A proline, flanked in sequence by a leucine and a glycine, sits in a loop at the centre of this site on ferrous iron transport protein A from a Flavobacteriaceae bacterium. The binder was a 120-residue nanobody.

The target sequence: MKKLSQLKVGERATIASFEEDAVPVKLLELGCLPGNQIVLHSIAPLKDPICVELEGSQIAIRRETAVRIFVETV

The starting nanobody: QVQLQESGGGLVQPGGSLRLSCAASGSFSSFYYAGWYRQDPGKGRELVALIARDGMRVYAGSVKGRFTISRDNAKNTVYLEMSSLKPEDTAVYYCNAKFSLSSGSREEFWGQGTQVTVSS

Structure prediction before any mutation:
Amino acid sequence: MKKLSQLKVGERATIASFEEDAVPVKLLELGCLPGNQIVLHSIAPLKDPICVELEGSQIAIRRETAVRIFVETV
Amino acid sequence: QVQLQESGGGLVQPGGSLRLSCAASGSFSSFYYAGWYRQDPGKGRELVALIARDGMRVYAGSVKGRFTISRDNAKNTVYLEMSSLKPEDTAVYYCNAKFSLSSGSREEFWGQGTQVTVSS
């Protein structure tokens, strides 16, 4: 179990859980939910935000959010 | 197969209350999340409320304080208690849930929807 912020570019994981109020409702609507697959697509030069693939969409996630999302790698 | 069956929708006056139920049936080994989305004609679906496996609950800002989501694990049923209903809450409400199947596959399921109408 690791944080979303700890993934390497190209790494695939499944969202396991997140801290209360960590994930904005908009990200939940885009598929940032337990059980969904997430892939780290790229990391911005200052390591914030990260760009992930969720449910076929590419989405930017702020580092302060990514450290509160927990994932399982295969 | 897993099926989600919604119930509890209907017509209610402004200020009224309704309780929606979403019962899950079929073969699954574990639960990840369940919740409710709603859709007005000509608009996309928006998240209303969600309950995660660890008991964490999330609400859209427009319903916070008026709606309460809960889950009965023994019955595999999720409830949405709606109070202080407003005309703008009128929509088709869809149950959505994700389970791990006995095959190991992680699958998302949707109900067929239940109409909620808030009108005089």
């Amino acid at each position: 179990m690791k944080k979303l912020s700890q993934l390497k570019v190209g790494e695939r994981a499944t969202i396991a859980s997140f801290e209360e109020d960590a994930v904005p409702v908009k990200l939940l609507e885009l598929g940032c939910l337990p059980g969904n697959q997430i892939v780290l697509h790229s990391i911005a030069p200052l390591k914030d935000p990260i760009c992930v693939e969720l449910e076929g969409s590419q989405i930017a996630i702020r580092r302060e959010t990514a450290v509160r999302i927990f994932v399982e790698t295969v | 197969q897993v099926q989600l069956q919604e119930s509890g929708g209907g017509l209610v006056q402004p200020g009224g209350s309704l309780r929606l139920s979403c019962a899950a049936s079929g073969s699954f080994s574990s639960f990840y999340y369940a919740g409710w989305y709603r859709q007005d004609p000509g608009k996309g679906r928006e998240l209303v409320a969600l309950i995660a496996r660890d008991g964490m609950r999330v609400y859209a800002g427009s319903v916070k304080g008026r709606f309460t989501i809960s889950r009965d694990n023994a019955k595999n049923t999720v409830y949405l208690e709606m109070s202080s209903l407003k005309p703008e809450d009128t929509a088709v409400y869809y149950c959505n849930a994700k389970f791990s199947l006995s095959s190991g596959s992680r699958e998302e399921f949707w109900g067929q929807g239940t109409q909620v109408t808030v009108s005089s």

Every structure here was predicted, and every binding outcome was inferred from those predictions rather than measured. Numbering is sequential along each chain and follows no antibody scheme.

At the start, the binder's Y32, Y33 and L50 surrounded the target's L33, P34 and G35. Binder L47 and V58 met the target helix at L28, with L47 also making a backbone hydrogen bond to target E29, while binder M56 lay against target F18 and E20. From CDR3, K98 hydrogen-bonded to target G35 and N36, and R106 to target T14. Each step made replacements in the template, meaning the best design so far, and was judged against it.

Predicted binding deteriorated after Y32N+L50Y. In the template, Y32 of CDR1 had rested on target P34 and G35, and L50 of CDR2 on target L33. The variant could not be placed reliably. Losing a ring against the proline or crowding the target leucine with a tyrosine could each have been responsible.

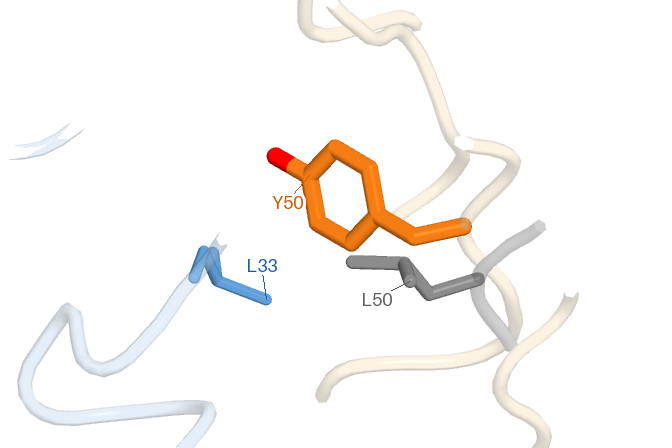
Binder L50Y beside target L33, with the old side chain in gray, the new one in orange and the target in blue. Each close-up shows one of several predicted models, with close polar atoms joined by dashes; a bond that most other predictions lack is treated as absent in the text.

With S100R, in CDR3, modelled binding held. Neither the serine nor the arginine made a lasting contact with the target, so the added charge had no evident partner. The template stayed as it was.

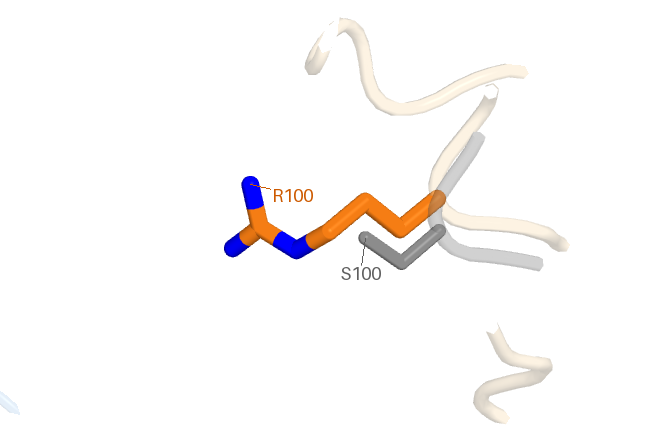
Binder S100R, with no target residue near enough to be drawn.

For the K98M variant, the expected affinity declined. This CDR3 lysine had lain against target G35 and N36, hydrogen-bonding to the glycine's backbone and to the asparagine, and without it the model found no dependable pose. Methionine keeps a long, flexible chain but lacks the charged amino group, which suggested that the polar tip mattered.

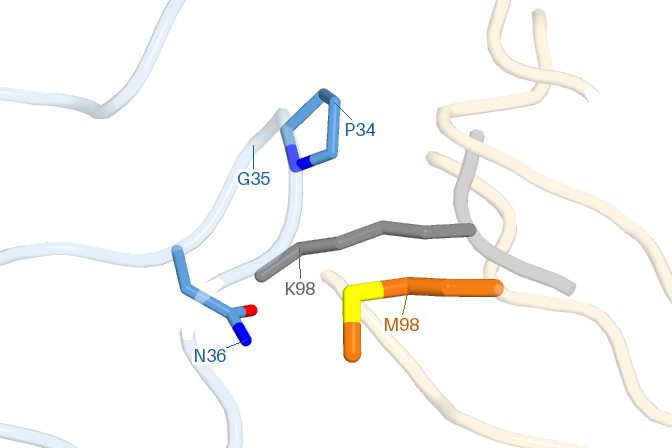
Binder K98M with target P34, G35 and N36.

The next step tested V58L, and this binder was predicted to bind more weakly than the template. The CDR2 valine had touched L28 on the target helix, whereas the leucine variant had no well-defined placement. Both side chains are hydrophobic, so the difference probably lay in shape, valine being shorter and branched nearer the backbone.

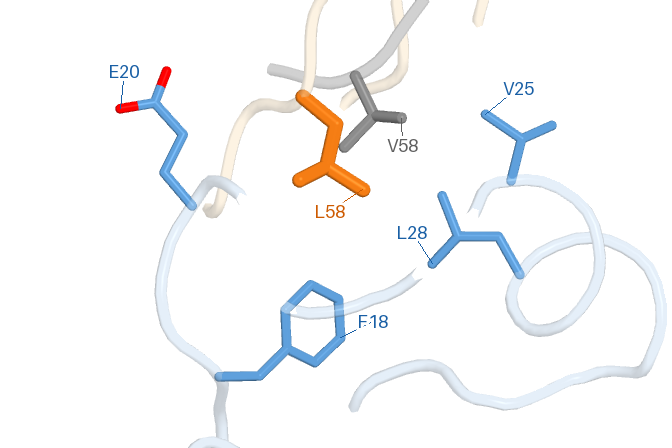
Binder V58L among target F18, E20, V25 and L28.

With L50F in place, the binder underperformed the template in the prediction. A leucine-to-leucine contact between binder L50 and target L33 gave way to an uncertain complex. This time position 50 had changed alone, and hydrophobicity was evidently not enough. I suspect the space beside target L33 suited leucine's particular shape better than a rigid ring.

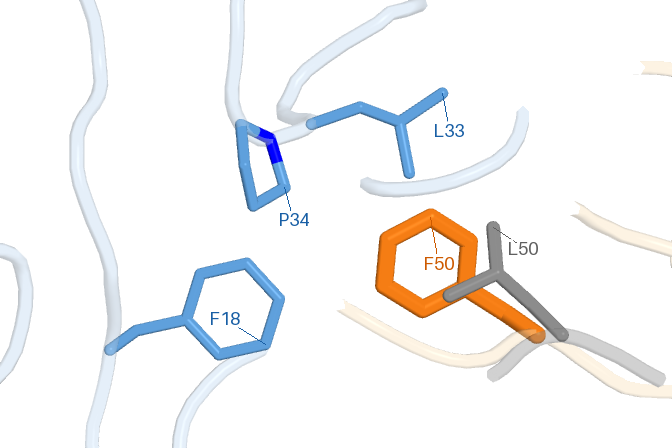
Binder L50F with target F18, L33 and P34.

Computed binding fell after Y32G+L50A. These replacements removed the binder's ring from target P34 and G35 and cut the side chain facing target L33 back to a methyl group. No convincing pose emerged. Lost packing around the target loop was a likely cause, though glycine may also have loosened CDR1.

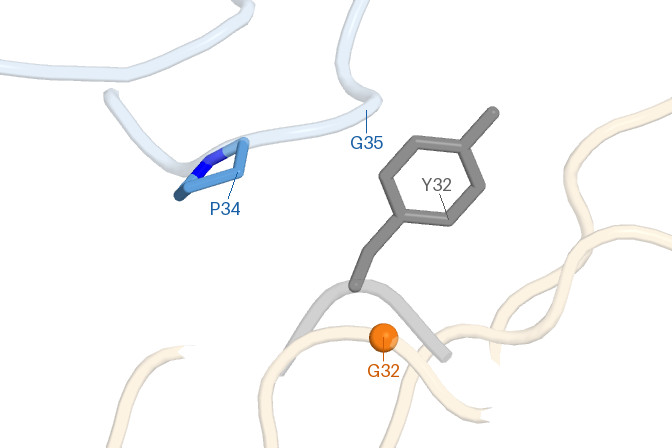
Binder Y32G near target P34 and G35, with the variant laid onto the template's pose.

Next came Y33K+L50I, and predicted binding worsened. Binder Y33, in CDR1, had covered target L33 and P34, sharing the leucine with binder L50, and the variant's contacts could not be trusted. Lysine would bring a charge to a nonpolar patch, and isoleucine would move a branch point beside it. Either could have disturbed the fit.

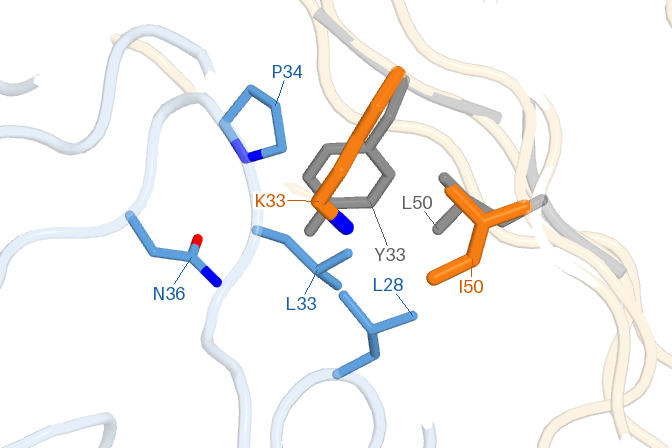
Binder Y33K+L50I overlaid on the template's pose, with target L28, L33, P34 and N36.

For Y32T+R106K, the modelled affinity dropped. The template had held Y32 against target P34 and G35, while R106 in CDR3 touched and hydrogen-bonded to target T14. The variant did not settle into a clear position. Threonine offers less surface than tyrosine, and lysine has less scope for hydrogen bonding than arginine, but their effects were not separated.

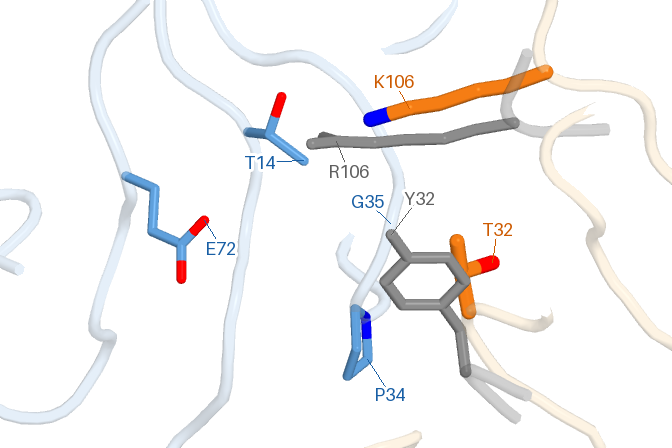
Binder Y32T+R106K with target T14, P34, G35 and E72.

Y32A+K98R gave a binder expected to bind more weakly than the template. Both old side chains had converged on target G35, the tyrosine from the P34 side and the lysine from the N36 side, and no reliable arrangement replaced them. Keeping a positive charge at binder position 98 was therefore not enough with the ring at 32 gone. Arginine alone remained untested there.

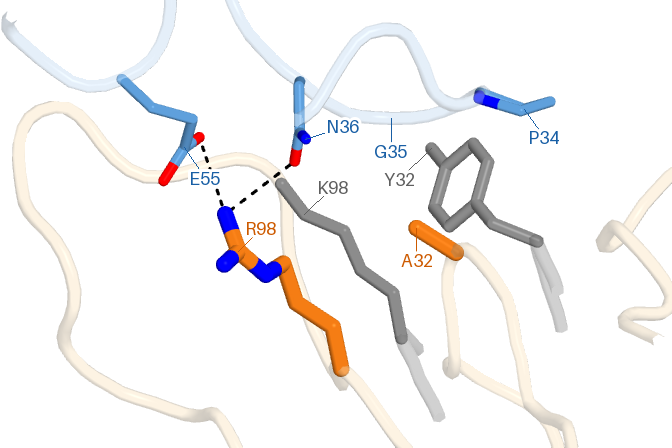
Binder Y32A+K98R with target P34, G35, N36 and E55.

Carrying S105R, the binder matched the template in predicted binding. This CDR3 position had no persistent contact with the target as either serine or arginine, which probably explained why so different a side chain was tolerated. The replacement was not kept.

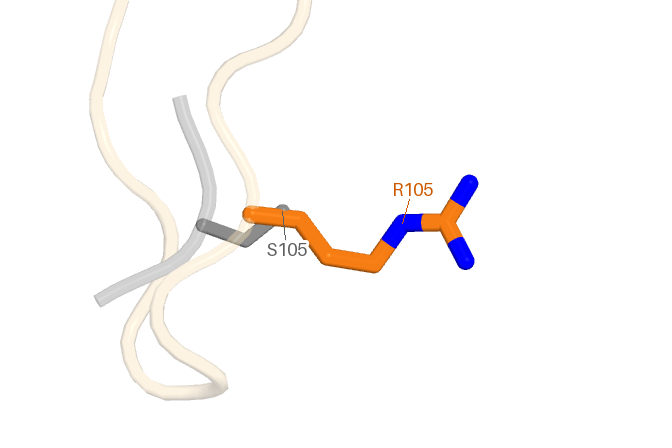
Binder S105R, with no target residue within drawing distance.

Modelled binding deteriorated after L50I+V58K. The two CDR2 residues had met target L33 and L28 respectively, and the new complex was too uncertain to read. Burying a lysine against a leucine would be costly, but the reshaped side chain at binder position 50 could also have contributed.

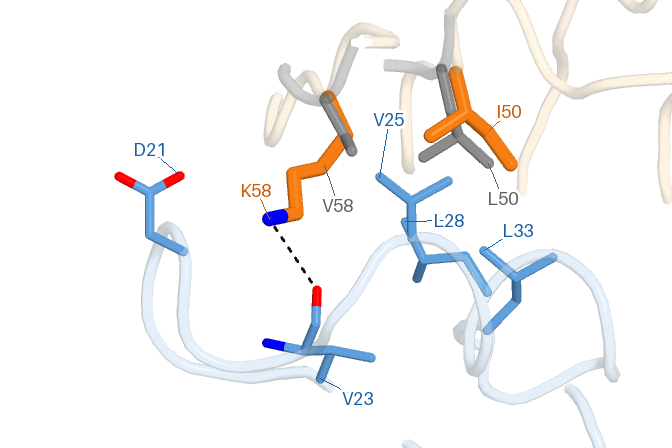
Binder L50I+V58K with target D21, V23, V25, L28 and L33.

When Y33I was tried alone, computed binding worsened. The binder's tyrosine had spanned target L33 and P34, and with isoleucine the nanobody could not be positioned with confidence. Since a hydrophobic substitute did not suffice, the broad aromatic side chain itself seemed to matter, a reading that also fitted the earlier variant with lysine here.

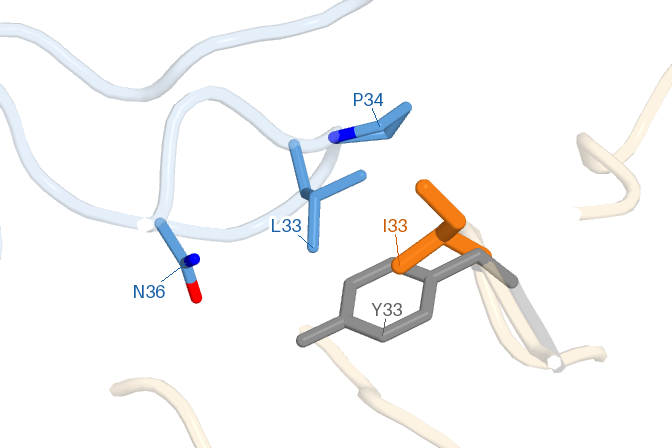
Binder Y33I laid onto the template's pose, beside target L33, P34 and N36.

For the Y32F+R53G variant, the predicted affinity improved, and it became the template. Binder F32 lay on target P34 and G35 as the tyrosine had, so that contact did not need the hydroxyl. Aromatic faces pack well on proline, and the earlier replacements at 32 had all removed the ring. Position 53, in CDR2, made no stable contact before or after. Elsewhere, binder R106 stopped packing against target T14 but kept its hydrogen bond. These contacts did not explain the gain, and neither replacement could be credited alone.

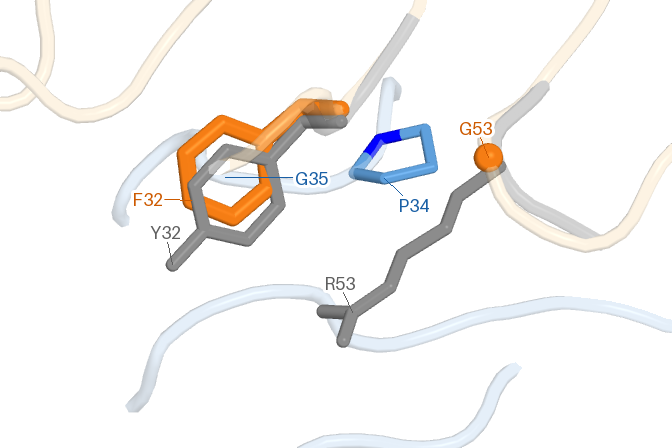
Binder Y32F+R53G with target P34 and G35.

The following step tested L50R+R106Y, and this binder was predicted to bind far more weakly than the new template. Binder L50 had been against target L33 and R106 had been hydrogen-bonded to target T14, but the variant yielded no credible pose. A long, charged side chain at a hydrophobic contact was the more obvious suspect, although the tyrosine at 106 may have added to the loss.

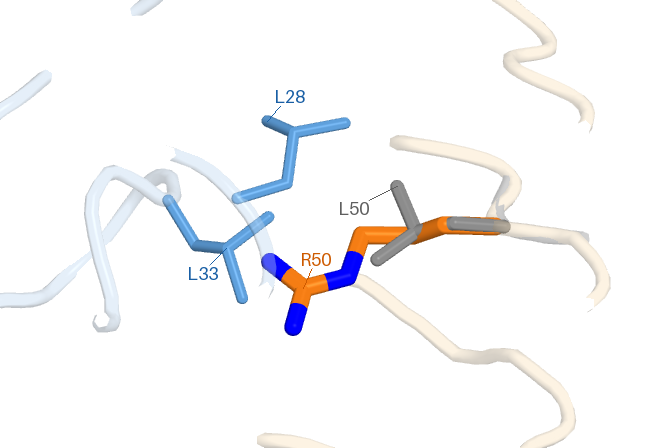
Binder L50R near target L28 and L33, with the variant superposed on the template's pose.

With S100R now added to Y32F+R53G, the binder outperformed the template in the prediction, and the replacement was carried forward. Once again, neither serine nor arginine engaged the target consistently, so the contacts offered no explanation. The same replacement had been neutral in the starting design, a reminder that a result on one template need not transfer to another.

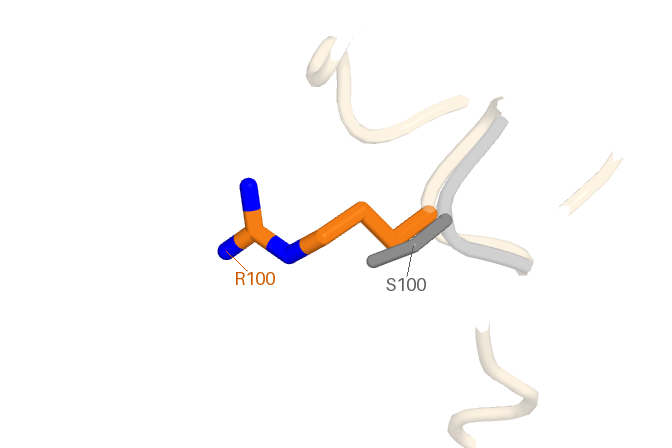
Binder S100R, with no target residue close enough to appear.

Expected binding deteriorated sharply after A52W+R106T. In this template, A52 of CDR2 only grazed target P34, and R106 only brushed target T14 and G35. The variant's placement was unreliable. Tryptophan may have been too bulky for the space beside the proline, but the simultaneous loss of the arginine left that unproven.

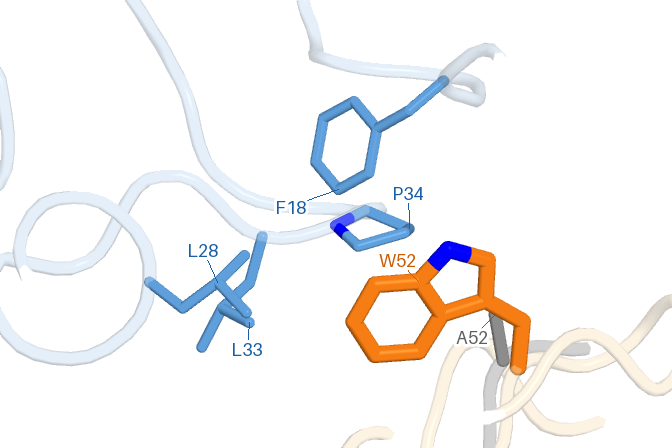
Binder A52W among target F18, L28, L33 and P34.

V58L was then tried on the current template, and predicted binding worsened. This time the complex was readable: the leucine kept the valine's contact with target L28 and also reached target F18. Touching more of the target thus did not amount to a better fit. The contacts showed no clear penalty, but both results with this replacement suggested a preference for the compact valine.

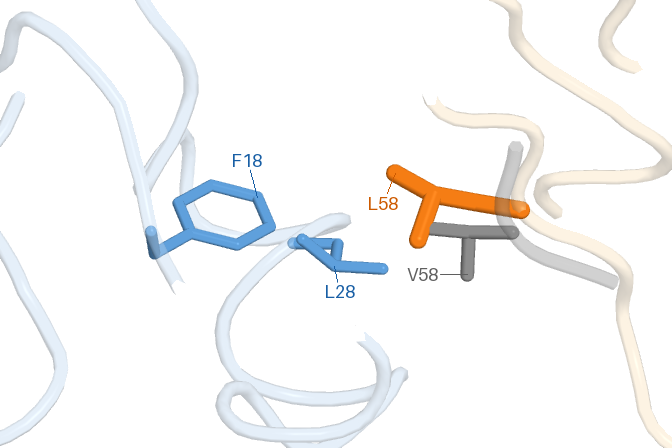
Binder V58L with target F18 and L28.

For the A52L variant, the computed affinity improved greatly, and it became the template. Where alanine had scarcely reached target P34, leucine packed against both P34 and F18, although binder Y33 gave up its own contact with the proline. As the only replacement, leucine could take the credit. It probably filled a hydrophobic gap between the two target rings, one that alanine left open and tryptophan may have overfilled.

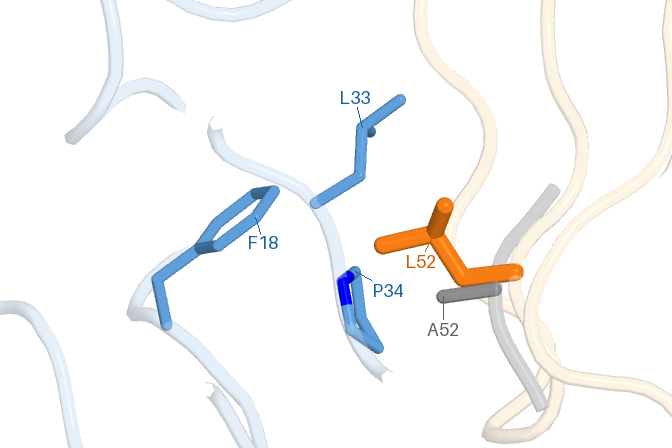
Binder A52L with target F18, L33 and P34.

M56P gave a binder predicted to bind more weakly than the template. The CDR2 methionine had rested against target F18 and E20, whereas proline only skimmed the stretch from S17 to E20. The surrounding contacts shifted too. Binder L52 reached target S17, binder D54 hydrogen-bonded to that serine, and binder R57 made a backbone hydrogen bond to target E20. Meanwhile, binder L47 lost its packing against target E29, and binder L50 came away from target L33. The short, rigid proline may have reseated CDR2, with the new hydrogen bonds failing to repay the lost packing.

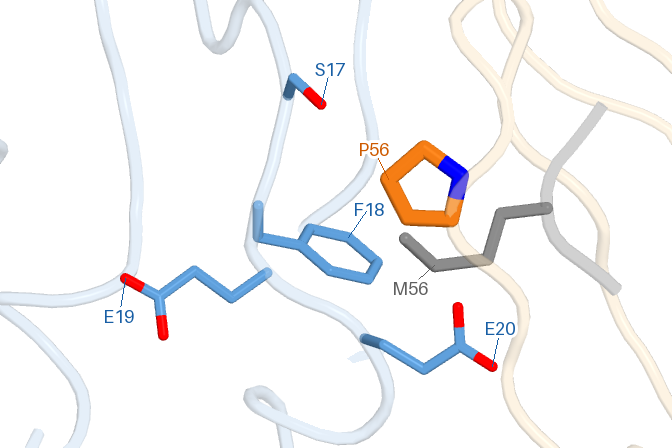
Binder M56P alongside target S17, F18, E19 and E20.

The best design overall carried Y32F+A52L+R53G+S100R. It was predicted to bind far better than the starting nanobody, and its interface was modelled with confidence.

Its sequence: QVQLQESGGGLVQPGGSLRLSCAASGSFSSFFYAGWYRQDPGKGRELVALILGDGMRVYAGSVKGRFTISRDNAKNTVYLEMSSLKPEDTAVYYCNAKFRLSSGSREEFWGQGTQVTVSS

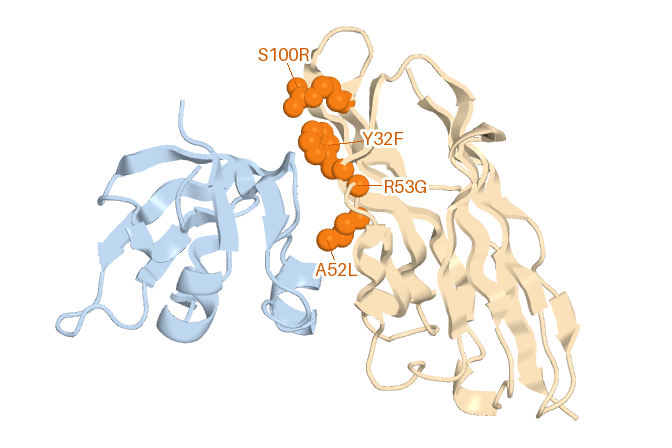
The whole final complex, with the target in pale blue, the binder in pale orange and the side chains that differ from the start as orange spheres.

For this target, the predictions favored a closely fitted hydrophobic surface over F18, L28, L33 and P34. On the binder, that meant an aromatic ring at 32 against target P34 and G35, tyrosine at 33 and leucine at 50 against target L33, and leucine at 52 bridging target F18 and P34, the clearest single gain. Methionine suited position 56, against target F18 and E20, and valine suited 58, against target L28. Framework L47, never varied, lay along target V25, L28 and E29. At the polar edge, the models favored lysine at 98, hydrogen-bonded to the target's G35 backbone and to N36. Binder R106 also ended up bonded to that backbone, though it was never changed alone, and binder G53 and R100 were retained without any regular target contact.

The predictions disfavored phenylalanine at binder position 50, isoleucine at 33, leucine at 58, proline at 56 and methionine at 98. On the weaker evidence of paired replacements, they also argued against removing the ring at 32, putting tryptophan at 52, or bringing a positive charge into the hydrophobic contacts at 33, 50 or 58.